Scientist: The target is a SET domain-containing protein-lysine N-methyltransferase from a Candidatus Aenigmatarchaeota archaeon.

Target sequence: MIFAKLKVRNAAGNQKGVFAAENIENGKKMLDFPGKIVPEEKSNPLDLQISKNTVIRASSKNQIDNFLNHSCDPTACVKKKGEVFYLISIKNIKKGDEITFDYDTTDYDNKEFEFSCSCKSLKCRKMIRGFKYLDARQKKKLSRYLIPYLKRIFENQKK

Starting minibinder: MTFSEAWEKAKEKLKHRFNKKQLKKAYSILKKVPDEKLEKLVEIIKKNPFESQDKLIEKLEKVAN

Backbone model:
Amino acid sequence: MIFAKLKVRNAAGNQKGVFAAENIENGKKMLDFPGKIVPEEKSNPLDLQISKNTVIRASSKNQIDNFLNHSCDPTACVKKKGEVFYLISIKNIKKGDEITFDYDTTDYDNKEFEFSCSCKSLKCRKMIRGFKYLDARQKKKLSRYLIPYLKRIFENQKK
Amino acid sequence: MTFSEAWEKAKEKLKHRFNKKQLKKAYSILKKVPDEKLEKLVEIIKKNPFESQDKLIEKLEKVAN
């Protein structure tokens, strides 16, 4: 379901992105991730990883969440509420702003499809490879935005 | 060359130009062709470092078909 006014438009790098079509205050649900549970070993790069072993595959390739781009200084994060995963704003978002989340807050190991980030943030990690490849400082900075299975891995690694 | 060898060479060139979706598409193109076509696809990637991502994918698809 879609809970905010959003548009799919062209973004940097000759790719589409998701953009706010209204002002969105911090802490608001914007969409959920409809689809089916698929084993991670059969996953596609557009699937949302929700555990080490499972991903959510969108019901169609044109589902809005498939167009969400990565940023190291994102406007949103993925949170679980009950049994449902939502994209939640983490700052005030103005109409026309791109909706992004940090892919390393959901993906565990993305070495096979690692890519260079061209966000202009001072926080930019440059290479996006998954949570597994973050150093301890980077993991701590992302810790409050981690999807639950990564939060558990992070807390276990602190011990 | 094997698929594994071809993909390693391709992704080293593409990871600085392609996002995750574009990398997956290149992967799918290389995976679907016979091994004898793989070297040509890798050469197209190597010889076109400044081609736009869409046009590079188009070139790969054309050879793969």

Colleague: All structures and binding outcomes here come from computation, not measurement.

Scientist: What happens when the binder takes F18Y, Y27W and D54T together?

Colleague: The variant ranks lower. In the starting binder, Tyr27 on helix 2 rests against target Phe113, loop residue Phe18 grazes target Phe115, and Asp54 on helix 4 grazes target Asn14. Tryptophan may be too bulky beside Phe113, but the variant has no reliable placement, and no single mutation can be blamed.

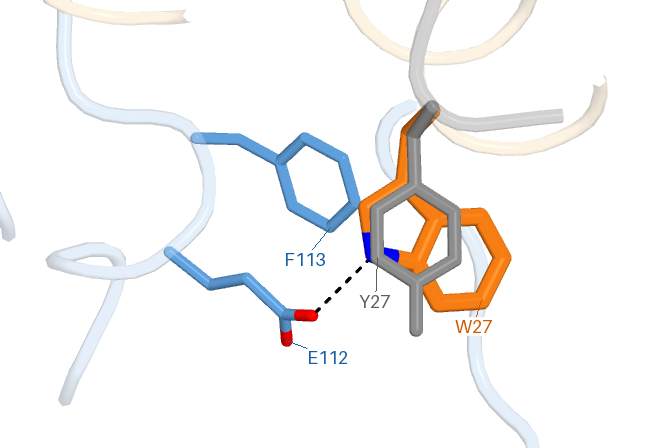
Y27W beside target Glu112 and Phe113, with the old side chain gray, the new one orange and target residues blue. Here and below, any dashes link polar atoms that lie close in one sampled model; a bond that most other predictions lack is treated as absent in the text.

Scientist: What about K15V, on helix 1?

Colleague: It is predicted to diminish binding. Binder Lys15 lies along target Glu114 and Met127, forms a salt bridge with Glu114 and hydrogen-bonds through its backbone to target Ser116. The variant's pose is uncertain, but short, uncharged valine cannot make that salt bridge, which plausibly explains the loss.

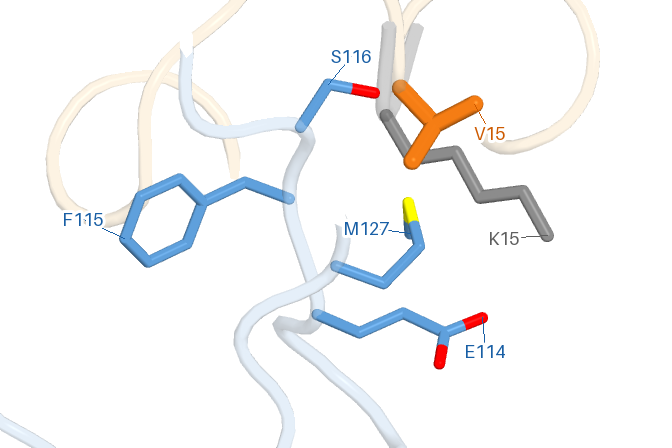
K15V with target Glu114, Phe115, Ser116 and Met127.

Scientist: And H16Q, L23E and S52N?

Colleague: That variant falls far behind in the prediction. In the binder's loops, His16 hydrogen-bonds to target Ser116 and Ser52 brushes target Asn14, while Leu23 on helix 2 sits against target Phe113 and Phe115. A negative charge beside those rings could be costly, though that is a guess with combined mutations and no dependable pose.

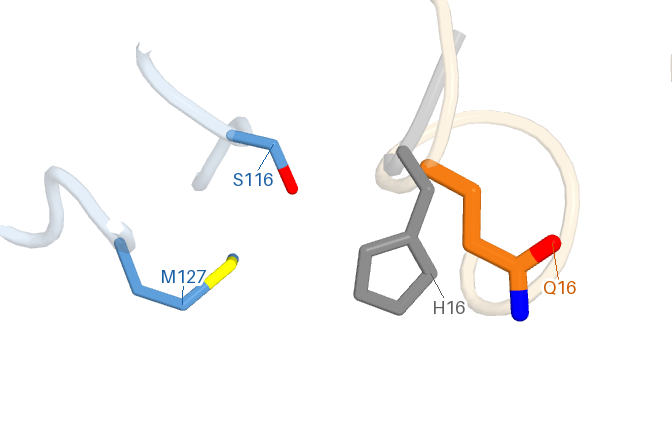
H16Q near target Ser116 and Met127, with the variant laid onto the earlier design's pose.

Scientist: How does K11H, on helix 1, fare?

Colleague: It outperforms in silico and becomes the incumbent. Binder Lys11 forms a salt bridge with target Glu112. Histidine gives that up, but nestles against target Glu112, Phe113 and Glu114 and hydrogen-bonds to the Glu114 backbone. Binder Trp7 now bonds to the Glu112 backbone, and binder Glu8 and Glu12 no longer sit close to the target's glutamates. A snugger fit with less repulsion seems to outweigh the lost charge pair.

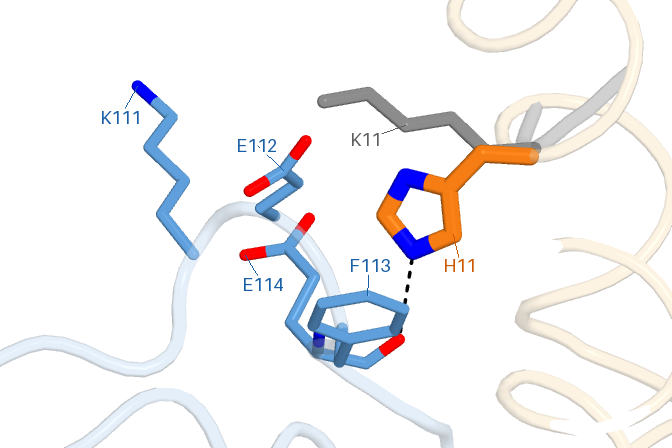
K11H with target Lys111, Glu112, Phe113 and Glu114.

Scientist: With His11 in place, what do R17N and N19Q do in the binder's loop?

Colleague: Predicted affinity is lower. Position 17 has no lasting target contact with either side chain. Binder Asn19 hydrogen-bonds to target Gln15, whereas glutamine only leans on Gln15 and reaches target Phe115. Binder Asp54 also loses its packing with target Asn14. Those losses may matter, but the two mutations' effects cannot be separated.

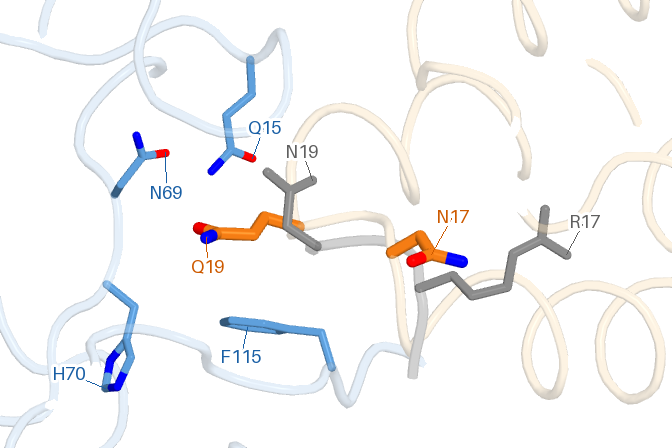
N19Q and R17N, with target Gln15, Asn69, His70 and Phe115.

Scientist: Suppose the incumbent takes K15R, K24F and D54S.

Colleague: This variant comes out ahead in the prediction, so all three carry forward. Binder Arg15 keeps lysine's salt bridge to target Glu114 and backbone bond to Ser116, although it approaches the like-charged target Arg129. On helix 2, Phe24 covers target Asn44, Pro45 and Leu46 as lysine does, and a ring may suit that largely nonpolar patch better. Binder Ser54 only skims target Asn14, while binder Lys21 gains hydrogen bonds to the backbone of target Lys16 and Phe67. The credit belongs to the set.

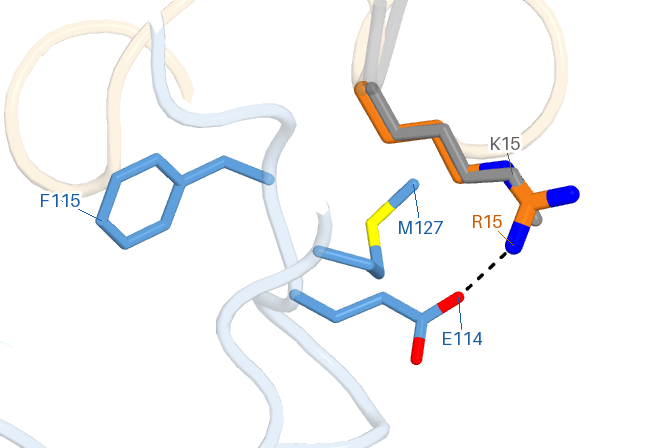
K15R with target Glu114, Phe115 and Met127.

Scientist: What follows from W7F, H11N and S54N?

Colleague: The variant underperforms badly in silico. Binder Phe7, on helix 1, still meets target Phe113 but lacks the ring nitrogen that lets tryptophan bond to the target's Glu112 backbone. Binder Asn11 loses histidine's packing and its bond to the target's Glu114 backbone. Binder Asn54 makes only glancing contact, with target Asn10 and Asn14. The loosened hold of helix 1 is the likeliest cause.

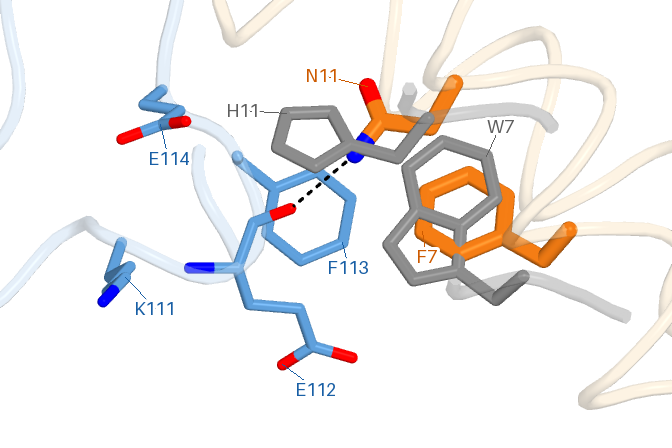
H11N and W7F with target Lys111, Glu112, Phe113 and Glu114.

Scientist: And L23N alone?

Colleague: Predicted binding is essentially unchanged, and the incumbent stays. Binder Leu23 rests on target Phe113, which asparagine hardly reaches. Binder Lys20 picks up contact with that ring and binder Asn19 with target Phe115, though binder Lys21 loses its backbone bonds. Neighbors may be compensating, so leucine itself appears dispensable.

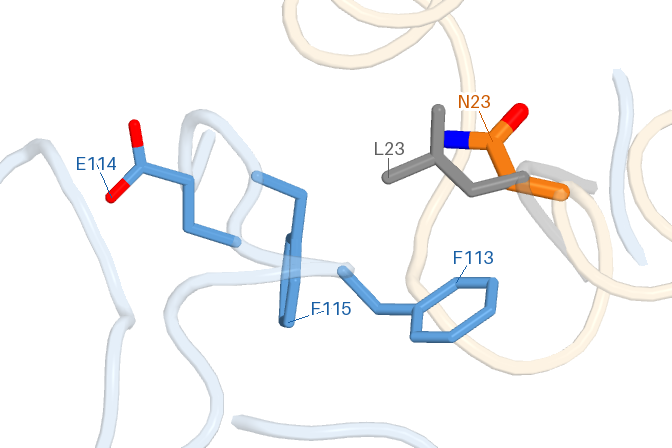
L23N with target Phe113, Glu114 and Phe115.

Scientist: How about F18Y, K20L and F24R?

Colleague: They are predicted to diminish binding sharply. Binder Lys20, on helix 2, runs past target Pro45, Tyr103 and Phe115, bonds to the Pro45 backbone and pairs with target Asp107. Leucine cannot supply that charged tip. Arg24 puts a charge where the binder's ring covers target Pro45 and Leu46, and Tyr18 alters a marginal contact with target Phe115. With no trustworthy pose, these remain possible causes only.

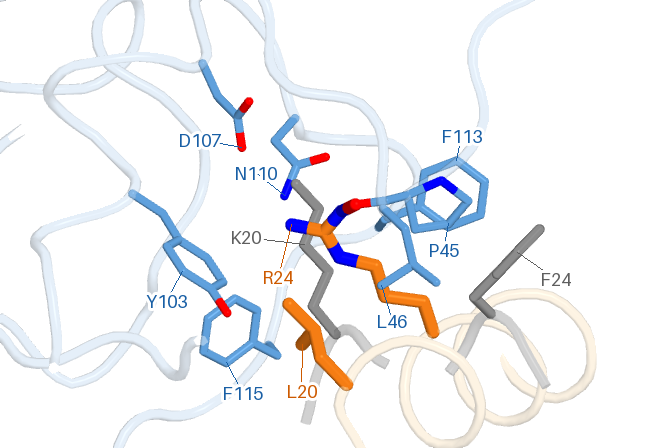
F24R and K20L with target Pro45, Leu46, Tyr103, Asp107, Phe113 and Phe115.

Scientist: What does L23P do?

Colleague: It ranks far lower, and its placement is unresolved. Since asparagine is tolerated at binder position 23, lost contact with target Phe113 is unlikely to be the whole reason. Proline lacks a backbone NH and probably distorts helix 2, which also carries Lys20 and Phe24.

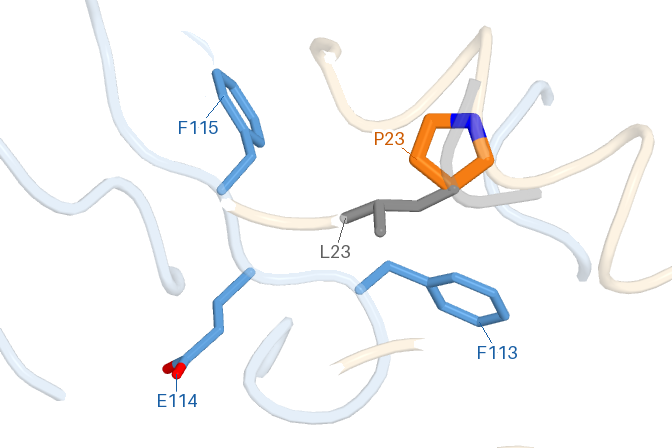
L23P with target Phe113, Glu114 and Phe115.

Scientist: What about N19Q paired with I29V?

Colleague: The pair is predicted to boost binding and gives the new incumbent. Binder Gln19 trades asparagine's bond with target Gln15 for one to the target's His70 backbone, and lies against His70 and target Phe115. Binder Lys21 shifts its backbone bonding to target Asp65 and Leu68. Position 29, on helix 2, has no stable target contact before or after. Glutamine's extra reach may help, but N19Q ranks lower alongside R17N in an earlier background, so any benefit seems to depend on context.

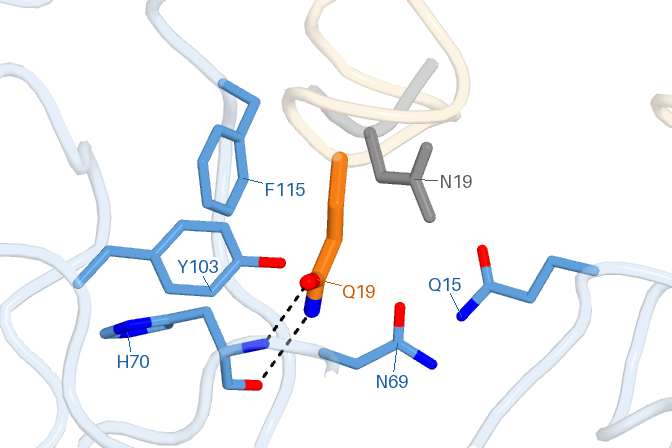
N19Q with target Gln15, Asn69, His70, Tyr103 and Phe115.

Scientist: From there, how do H16T, R17N and F24K fare?

Colleague: Predicted affinity is much lower, and the model settles on no convincing arrangement. The variant replaces binder His16, which bonds to target Ser116, and Phe24, which now spans target Asn44, Pro45, Leu46 and Phe113. Binder Arg17 has no persistent contact to lose. Removing the broad aromatic contact is a reasonable suspect, though it is not isolated.

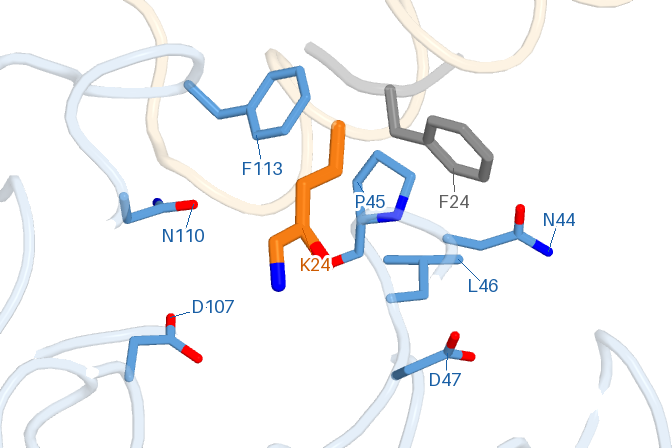
F24K with target Asn44, Pro45, Leu46 and Phe113.

Scientist: And F24K with S52P?

Colleague: This also comes out far behind in the prediction. Binder Lys24 keeps only target Pro45 from the patch phenylalanine covers, and binder Pro52 loses serine's contact with target Asn14. The binder's Gln19 and Lys21 shed contacts too. The result fits a preference for a ring at position 24, although proline could also be reshaping its loop.

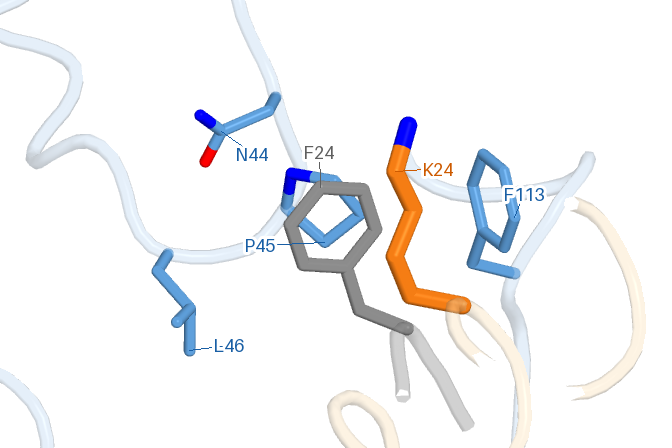
F24K with target Asn44, Pro45, Leu46 and Phe113.

Scientist: What comes of Q22R and L23V, both on helix 2?

Colleague: The variant ranks much lower. Binder Gln22 sits against target Gln15 and hydrogen-bonds to target Asn69. Arginine loses that bond and merely brushes target Gln15, Lys16 and Phe67. Binder Val23 scarcely meets target Phe113, and binder Phe24 slips off target Leu46. Since weak contact at position 23 is tolerated with asparagine, Arg22 is the likelier cause, though valine's poor fit to helices could contribute.

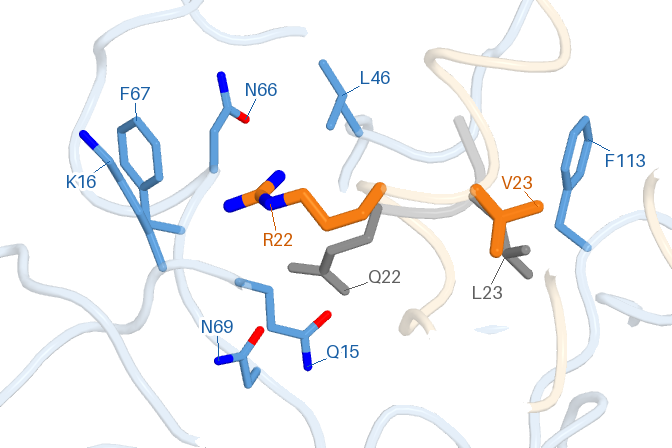
Q22R and L23V with target Gln15, Lys16, Phe67, Asn69 and Phe113.

Scientist: What about H16T by itself?

Colleague: It ranks about level with the incumbent, which stays. Binder His16's hydrogen bond to target Ser116 gives way to a faint touch from threonine. That bond appears to add little, which points to R17N or F24K in the earlier variant containing all three.

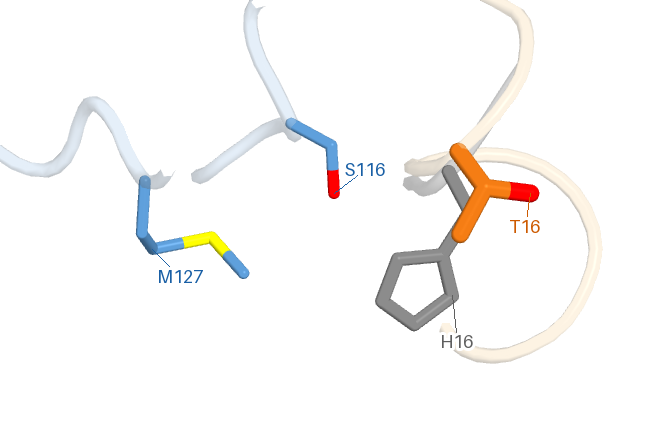
H16T near target Ser116 and Met127.

Scientist: And K20L with Q22K?

Colleague: Together they underperform by a wide margin in silico. Binder Leu20 keeps contact with target Pro45, Tyr103 and Phe115, but loses the Asp107 salt bridge and the bond to the Pro45 backbone. Binder Lys22 holds neither target Gln15 nor Asn69, and binder Gln19 lets go of target His70 and Phe115. Nonpolar contact apparently cannot replace this polar network, though each mutation's share is unknown.

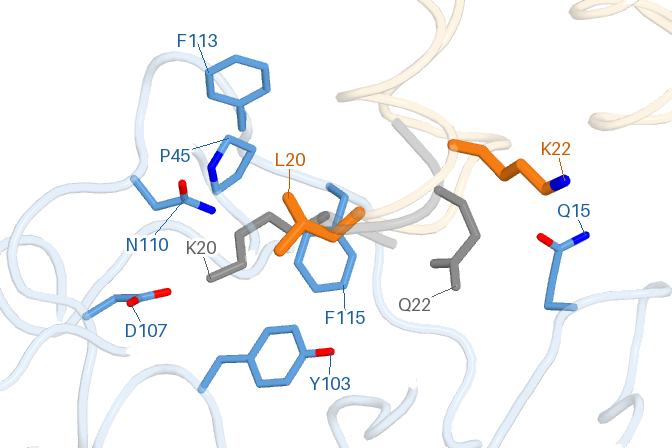
K20L and Q22K with target Gln15, Pro45, Tyr103, Asp107 and Phe115.

Scientist: Which design is best overall?

Colleague: The one carrying K11H, K15R, N19Q, K24F, I29V and D54S. It ranks far higher than the start, with a confidently predicted interface.

Final minibinder: MTFSEAWEKAHEKLRHRFQKKQLFKAYSVLKKVPDEKLEKLVEIIKKNPFESQSKLIEKLEKVAN

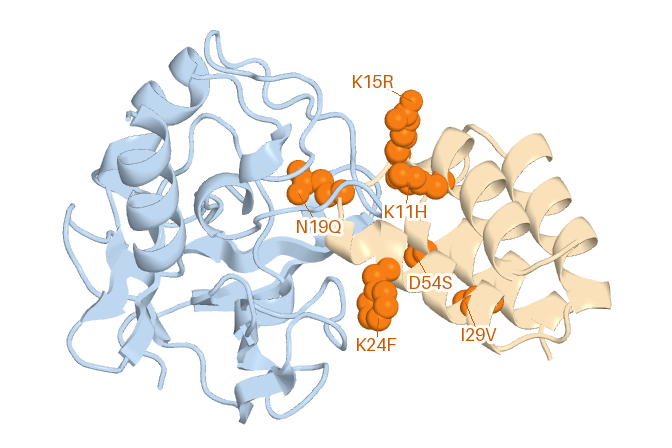
The final complex, with the target pale blue, the binder pale orange and side chains that differ from the start as orange spheres.

Scientist: So what does this target want from a binder?

Colleague: The predictions favor rings around target Phe113, supplied by binder Trp7, His11, Phe24 and Tyr27. Trp7 and His11 also hydrogen-bond to the target's backbone, while Phe24 extends over target Pro45 and Leu46. They favor long, positive side chains at binder positions 15 and 20, facing target Glu114 and Asp107. Neutral amides suit binder positions 19 and 22, reaching target His70 and Asn69, with binder Lys21 bonding to the backbone nearby. Binder position 16 tolerates threonine, and position 23 asparagine.

The clearest things to avoid are valine at binder position 15 and proline at 23. On evidence from combined mutations only, the predictions also disfavor smaller side chains at 7 and 11, leucine at 20, and a positive charge at 22 or 24.